# Reading a Helix Against Ner: A Study of One Designed Interface

## The surface being covered

The target is the DNA-binding protein Ner from Bacteria, or possibly one domain of it. The binder covers a patch built from several of the target's helices and the loops between them. Its middle is greasy, lined with alanine, leucine, isoleucine and phenylalanine. Charged side chains ring it: lysine and arginine towards one end, glutamate and aspartate towards the other.

The binder is an 86-residue minibinder. Its fourth helix lies along this patch, and its third helix sits beside it. Both the structures and the verdicts on binding here are computed, not measured in a laboratory.

Target sequence: MNGNEVINHVDWHRIDIVAAIHKAGFTMRELSTAAGLAPDTLKNALHRHYPKGERIIADVLGTMPEHIWPSRYSYKRRM

Starting binder sequence: MSLKEELKDLEKELKKAKTPEETVPIMAKFFEILLKHNLNLSDKDVEDAVDDMGELKRSKVEKDDEAPIKIASFFISFKRARLALQ

The two are predicted to dock like this:
Amino acid sequence: MNGNEVINHVDWHRIDIVAAIHKAGFTMRELSTAAGLAPDTLKNALHRHYPKGERIIADVLGTMPEHIWPSRYSYKRRM
Amino acid sequence: MSLKEELKDLEKELKKAKTPEETVPIMAKFFEILLKHNLNLSDKDVEDAVDDMGELKRSKVEKDDEAPIKIASFFISFKRARLALQ
Repeated sequence: MNGNEVINHVDWHRIDIVAAIHKAGFTMRELSTAAGLAPDTLKNALHRHYPKGERIIADVLGTMPEHIWPSRYSYKRRM
Repeated sequence: MSLKEELKDLEKELKKAKTPEETVPIMAKFFEILLKHNLNLSDKDVEDAVDDMGELKRSKVEKDDEAPIKIASFFISFKRARLALQ
């Protein structure tokens, strides 16, 4: 039996995140402006730790921010 | 009016909303449309919607750190409902 629980610490690549958002029927810019942010503000989450933007992106993808960016949240979990 | 037509009309209003306070009546209309078309909303769904609308109505743009997240969540739900009708 393989007991290896892989809570993978590899962040999604930015291209994969954007593609997943597009497949869900949205764009980064429309999510940003819908949230009342400037059109380019939400994309900052692709480049650096931006918790509010990360929550918006995770919401549209139906997951949690730590599943998309494990490295940004890894201190909370030691495995 | 059909569910599809009502949501298209509401989308026009949503595109004009610029503040959390302007978004609240649009959220209320969205849920009214869902109820009118006999969609099963749980008591928790209704309570969550009322809580979100109340927080946004009390919100001041410069004081509410959660407003962007709540508005984005509504936009996501709204667009998903519209896309499901295509």

Each variant below is made from the template, meaning the best design so far, and is compared with it. Try to guess each outcome before reading the solution.

## Helix 4 where it meets Ala35, Lys52 and Arg55

Problem: The first variant carries P68Q. In the template, binder Pro68 on helix 4 packs against target Ala35 and Leu37. What might a longer, polar side chain do here?

Solution: P68Q is predicted to boost binding by a wide margin, and it becomes part of the template. Gln68 still packs on target Ala35, gives up Leu37, and gains both packing and a hydrogen bond with Lys52. The likely reason is polarity: glutamine can hydrogen-bond to the lysine, while proline's side chain cannot.

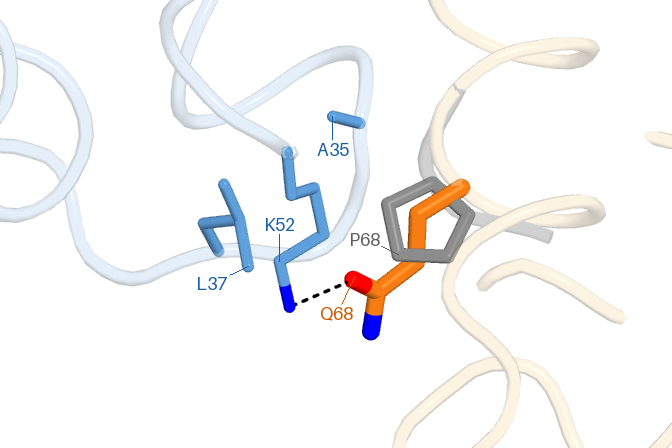
P68Q on the binder, with target residues Ala35, Leu37 and Lys52; the old side chain is gray, the new one orange and the target blue. Only one of the repeated predictions is pictured each time, with dashes for its possible hydrogen bonds; the discussion ignores those that don't recur across predictions.

Problem: The next mutation is E66P. Binder Glu66, two positions earlier on helix 4, forms a salt bridge with target Arg55. Can proline stand in for it?

Solution: The variant falls far behind in the prediction, so Glu66 stays. The model no longer settles on a trustworthy placement, which leaves no new contacts to read. Losing the negative charge opposite the arginine probably matters.

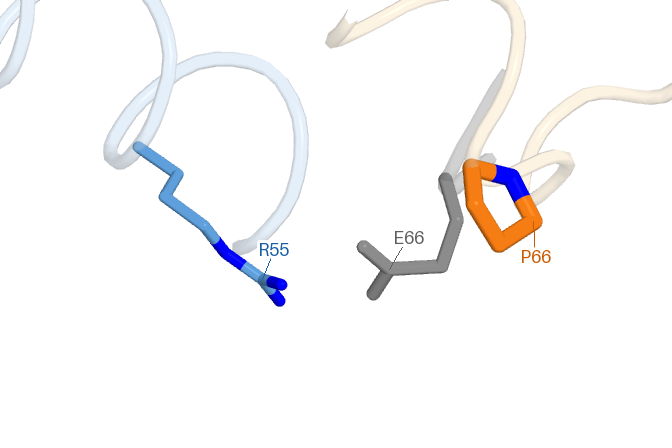
E66P on the binder, with target residue Arg55.

Problem: I69Q changes binder Ile69, which packs on both target Lys52 and Arg55 through the long carbon chains of those residues. Glutamine is similar in length but polar. Does the swap hold?

Solution: It is predicted to be strongly deleterious, and the template keeps Ile69. Gln69 touches only Arg55. Nearby, Glu66 loses its salt bridge with Arg55 and Gln68 its packing on Lys52, while binder Leu83 gains a contact with target Gly25. A polar side chain seems a poor substitute for a greasy one here.

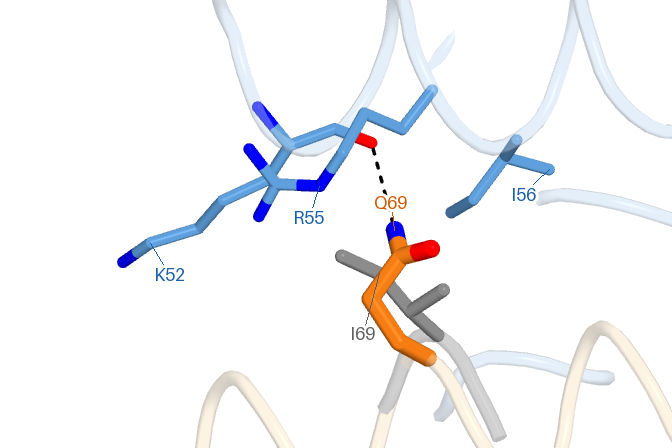
I69Q on the binder, with target residues Lys52, Arg55 and Ile56.

## From the Thr33 edge back along helix 4

Problem: G54S/L85S places two serines at once, one on helix 3 and one near the end of helix 4. Neither Gly54 nor Leu85 has a steady contact with the target. Can such positions matter?

Solution: The pair comes out plainly ahead in the prediction, and both mutations join the template. Ser54 hydrogen-bonds to the backbone of target Thr33, as does binder Lys57, while Ser85 still touches nothing steadily. Elsewhere, binder Ser73 loses a hydrogen bond to Asp59 and Arg80 its packing on Phe26. Ser54's new polar contact may help, but the two mutations are never tested apart.

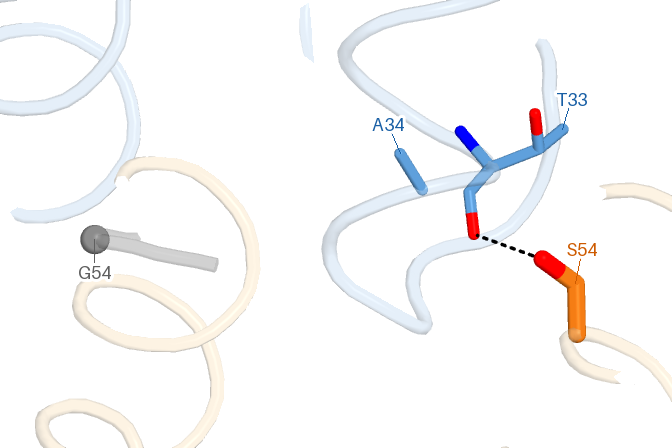
G54S on the binder, with target residues Thr33 and Ala34 and the old binder laid onto the new pose.

Problem: Q68Y returns to the position opposite target Ala35 and Lys52, where Gln68 packs on both and hydrogen-bonds to the lysine. Would a large aromatic ring cover more?

Solution: Q68Y underperforms in silico by a wide margin and is dropped. The predicted placement is too uncertain to yield contacts. Tyrosine's bulk is a plausible culprit, since it must fit where a slimmer side chain sat.

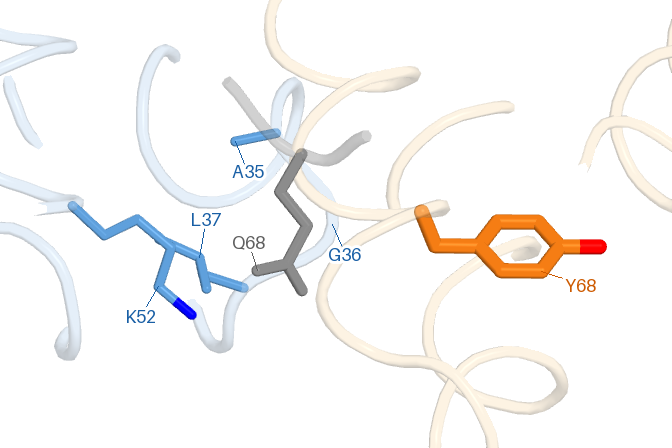
Q68Y on the binder, laid onto the earlier design's pose, with target residues Ala35, Gly36, Leu37 and Lys52.

Problem: R80N shortens binder Arg80, whose side chain hydrogen-bonds to the backbone of target Asp59 and Val60. What does losing that reach cost?

Solution: Very little, it seems: the mutation is predicted to be neutral, and the template keeps arginine. Asn80 makes only a glancing contact with target Phe26. The contacts alone do not explain why the lost hydrogen bonds go unpunished.

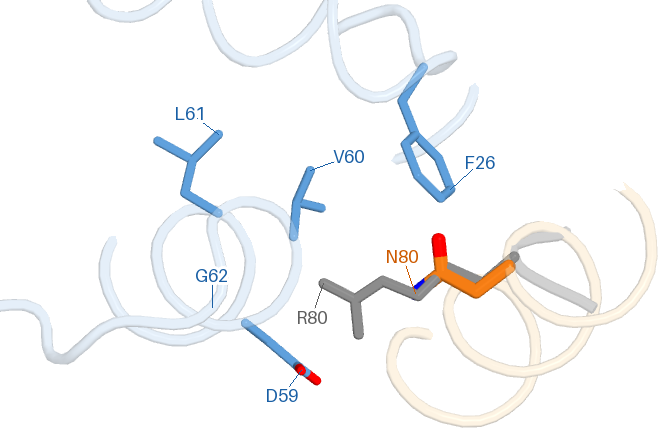
R80N on the binder, with target residues Phe26, Asp59, Val60, Leu61 and Gly62.

Problem: D65S/E66K alters two neighboring acidic residues. Binder Asp65 packs on and forms a salt bridge with target Lys52, and Glu66 forms one with Arg55. What follows when one charge is removed and the other reversed?

Solution: Predicted binding is severely diminished, and neither mutation is kept. No dependable pose emerges. Lys66 would bring positive charge towards a positive arginine, a likely source of repulsion, although the pair cannot show how much each change contributes.

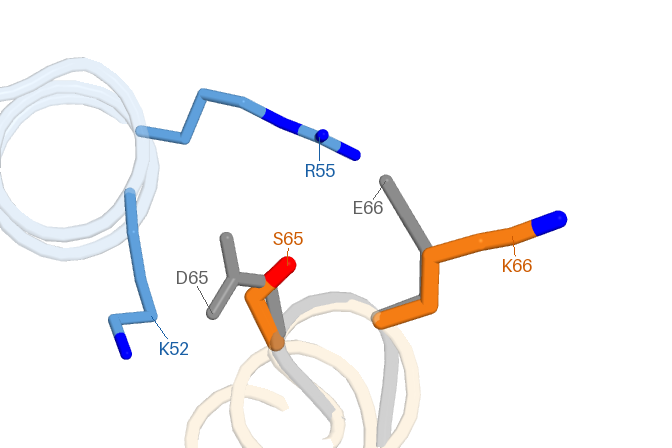
D65S/E66K on the binder, laid onto the earlier design's pose, with target residues Lys52 and Arg55.

Problem: R80V puts a compact, greasy side chain where Arg80 hydrogen-bonds to the backbone of target Asp59 and Val60. Does it behave like asparagine?

Solution: It does not. R80V is far behind the template in the prediction, with no reliable placement to inspect, and arginine remains. Since asparagine is tolerated despite losing the same hydrogen bonds, a polar side chain may be what this site requires.

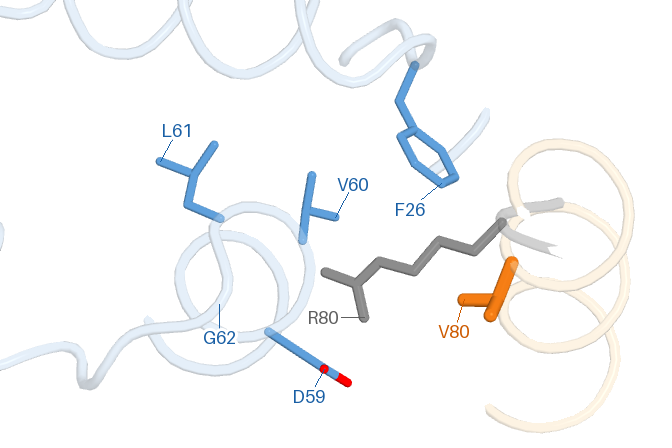
R80V on the binder, laid onto the earlier design's pose, with target residues Phe26, Asp59, Val60, Leu61 and Gly62.

Problem: I76A trims binder Ile76, which packs on target Phe26, Leu31, Asp59 and Val60. How much of that side chain is needed?

Solution: The variant is predicted to diminish binding, plainly though not drastically, so Ile76 stays. Ala76 keeps Phe26 but loses the other three partners. Its small size probably leaves part of the greasy surface uncovered.

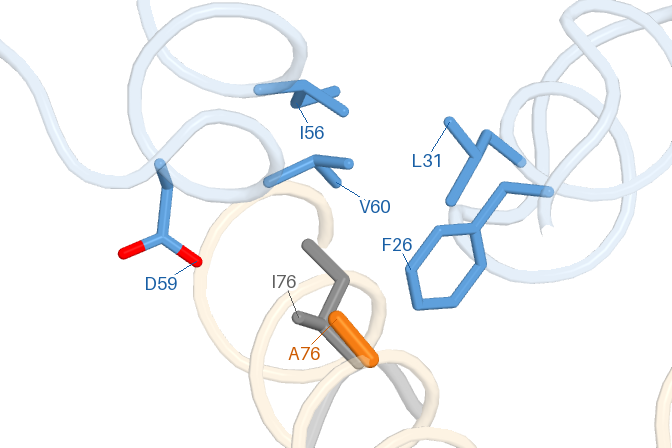
I76A on the binder, with target residues Phe26, Leu31, Ile56, Asp59 and Val60.

Problem: E66I replaces the glutamate that forms a salt bridge with target Arg55, this time with a greasy residue. Could packing compensate for charge?

Solution: Apparently not: E66I is predicted to be highly deleterious and is not adopted. Ile66 finds no steady contact, and binder Lys57 also loses its hydrogen bond to the backbone of Thr33. The missing negative charge is again the simplest explanation.

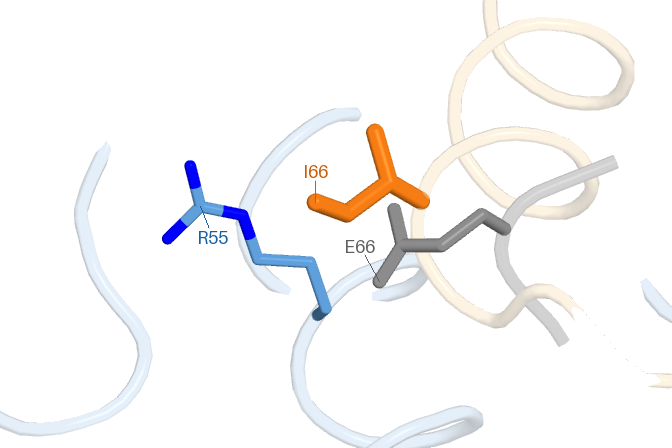
E66I on the binder, with target residue Arg55.

## The Ala34–Gly36 turn and the Val60 end

Problem: K57Y moves to helix 3. Binder Lys57 hydrogen-bonds to the backbone of target Thr33 and Ala34 and packs on Gly36. What might an aromatic residue offer?

Solution: K57Y outperforms the template in silico by a clear step and is carried forward. Tyr57 keeps the hydrogen bond to the backbone of Ala34, gives up the one to Thr33, and packs on both Ala34 and Gly36. A broad ring probably suits these small target residues.

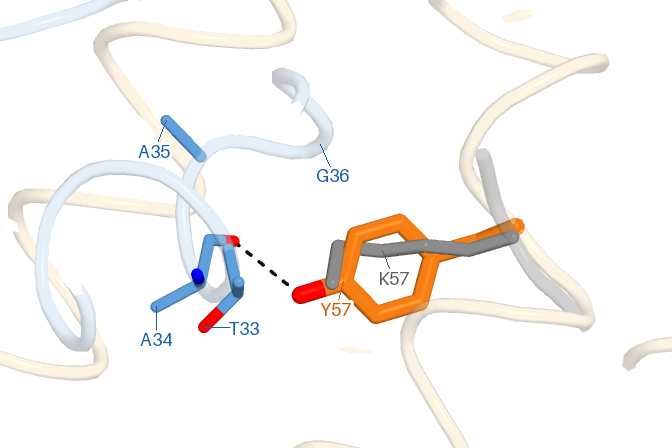
K57Y on the binder, with target residues Thr33, Ala34, Ala35 and Gly36.

Problem: E66Y/R80H changes both ends of the helix 4 contact. Glu66 forms a salt bridge with target Arg55, and Arg80 hydrogen-bonds to the backbone of Asp59 and Val60. Can two aromatic side chains take over?

Solution: The double variant comes out far behind, without a believable pose, and the template is unchanged. Losing the charge opposite Arg55 is a likely contributor, but the effect of histidine at position 80 cannot be separated from it.

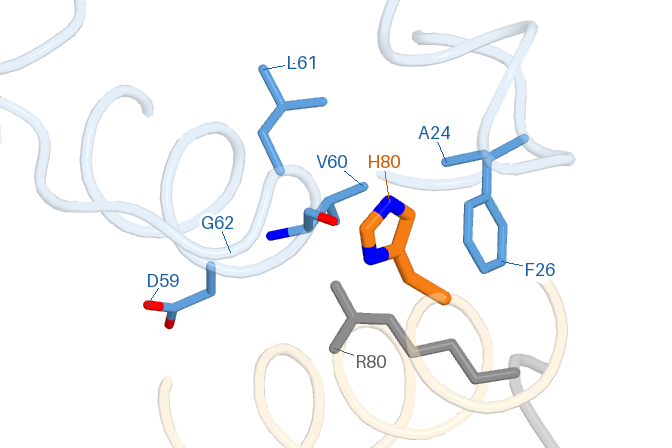
R80H, from the E66Y/R80H variant, with target residues Ala24, Phe26, Asp59, Val60, Leu61 and Gly62.

Problem: R80I tests a larger greasy residue in place of Arg80 and its hydrogen bonds to the backbone of target Asp59 and Val60. Does extra size help?

Solution: R80I is predicted to be strongly deleterious, and Arg80 stays. Ile80 does pack on target Phe26, yet binder Tyr57 loses its packing on Ala34 and Ile76 its packing on Asp59. As with valine, the lack of a polar group is the probable weakness.

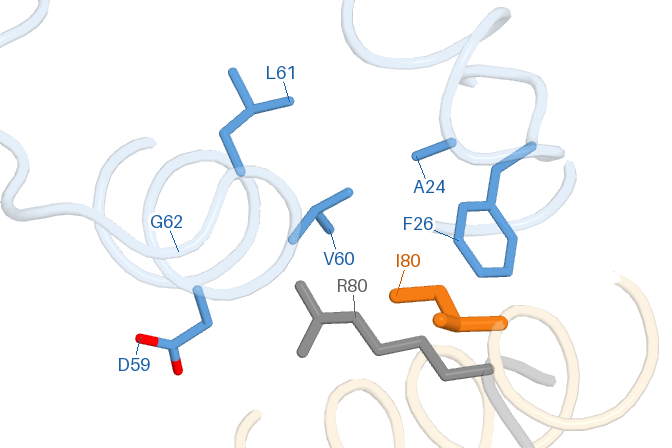
R80I on the binder, with target residues Ala24, Phe26, Asp59, Val60, Leu61 and Gly62.

## The rim, the Glu30 corner and the close-packed middle

Problem: D51G removes the side chain of binder Asp51 on helix 3, which only grazes target Thr33. Is anything lost?

Solution: Nothing noticeable. The prediction puts the variant level with the template, which keeps aspartate. Gly51 still grazes Thr33, and binder Ser54 now packs there. A side chain with so little contact has little to lose.

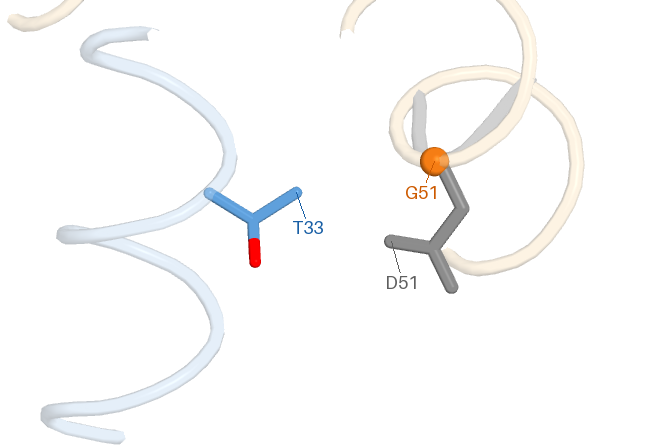
D51G on the binder, with target residue Thr33.

Problem: K79L alters a busy residue on helix 4. Binder Lys79 hydrogen-bonds to the backbone of target Gly25, packs on Phe26 and Glu30, and forms a salt bridge with Glu30. Is its greasy contact enough?

Solution: K79L underperforms badly in silico, and the lysine is retained. Leu79 still packs on Phe26, but every contact with Gly25 and Glu30 is gone. Tyr57 and Gln68 also lose packing, on Ala34 and Lys52 respectively. Leucine carries no charge to pair with the glutamate, which likely hurts.

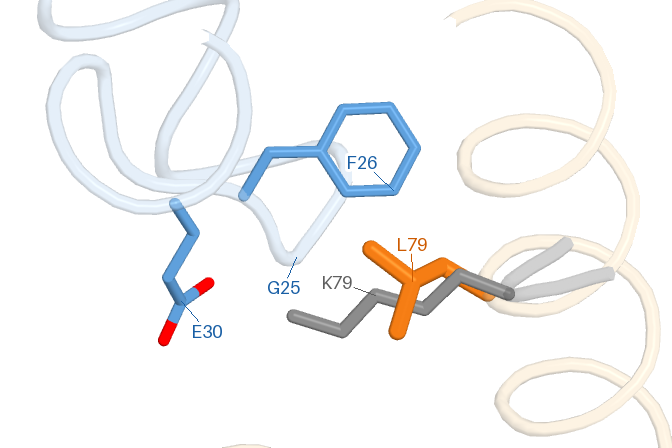
K79L on the binder, with target residues Gly25, Phe26 and Glu30.

Problem: S73K puts a long, positive side chain where binder Ser73 just brushes target Asp59. Does opposite charge pay off?

Solution: The predicted effect is neutral, so serine stays. Lys73 packs on Asp59, but no salt bridge appears, which may be why the added charge brings no visible gain.

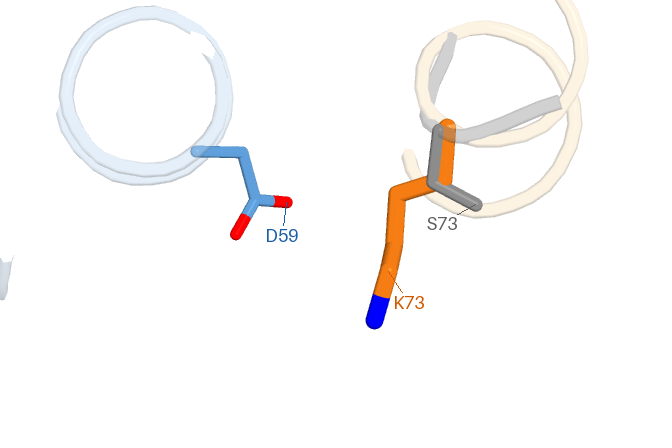
S73K on the binder, with target residue Asp59.

Problem: A72M enlarges binder Ala72, which packs on target Ala35 and Ile56 in the middle of helix 4. Would more greasy surface strengthen the core?

Solution: The variant trails the template by a wide margin in the prediction, and Ala72 remains. Met72 touches the same two residues, while neighboring Ile76 loses Leu31 and Asp59. The larger side chain probably crowds a tight space.

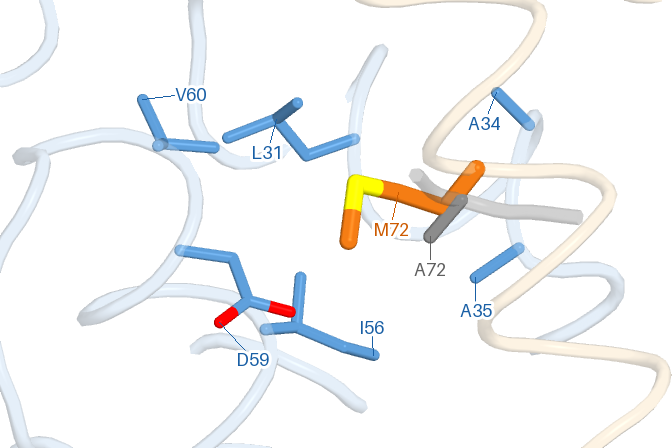
A72M on the binder, with target residues Leu31, Ala34, Ala35, Ile56, Asp59 and Val60.

Problem: Y57F strips the hydroxyl from binder Tyr57, which hydrogen-bonds to the backbone of target Ala34 and packs on Ala34 and Gly36. Does the ring suffice?

Solution: It appears to: Y57F is predicted to be neutral, and tyrosine stays in the template. Phe57 packs on Ala35 and Gly36 without the hydrogen bond. Ser54 gains one to the backbone of Thr33, while Gln68 loses its packing on Ala35. The shared aromatic ring may be what counts most.

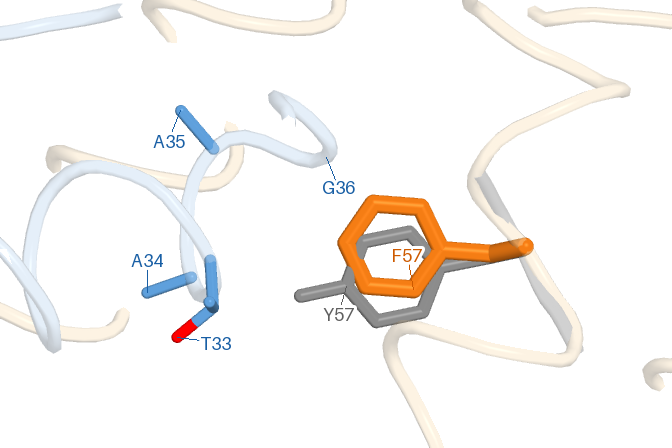
Y57F on the binder, with target residues Thr33, Ala34, Ala35 and Gly36.

The best design overall is therefore the starting binder with P68Q, G54S/L85S and K57Y. It is predicted to outperform the start by a wide margin, with a confident modelled interface.

Final binder sequence: MSLKEELKDLEKELKKAKTPEETVPIMAKFFEILLKHNLNLSDKDVEDAVDDMSELYRSKVEKDDEAQIKIASFFISFKRARLASQ

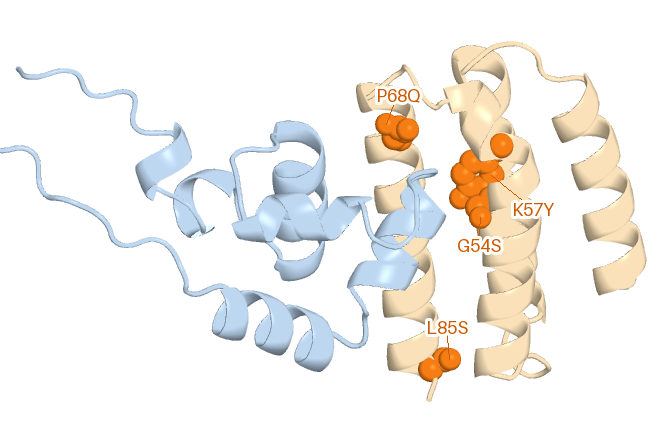
The whole final complex, with the target in pale blue, the binder in pale orange, and the side chains that differ from the start as orange spheres.

## What this target wants from a binder

The predictions favor a helix whose charges mirror the target's. Facing target Arg55, binder position 66 calls for an acidic residue; proline and isoleucine each fail there alone, and lysine and tyrosine fail in company with other changes. Asp65 pairs with Lys52 in the model, but its own importance is never isolated. At the other end, position 79 favors lysine, which answers Glu30, over leucine.

Between these ends, fit matters. Ile69 and Ile76 favor greasy bulk over a polar or smaller replacement, whereas position 72 favors small alanine over methionine. Phe75 packs on Phe26, Glu30, Leu31 and Ala34, though no variant tests it. Position 68 favors glutamine, which reaches Lys52, over proline or bulky tyrosine.

On helix 3, position 57 favors an aromatic ring over lysine, with or without the hydroxyl. Position 80 accepts arginine or asparagine, but valine and isoleucine are best avoided; histidine remains unresolved. Serines at 54 and 85 are favored only as a pair. The changes tried at 51 and 73, on the rim, make little predicted difference, so effort is better spent on the charged ends and the closely packed middle.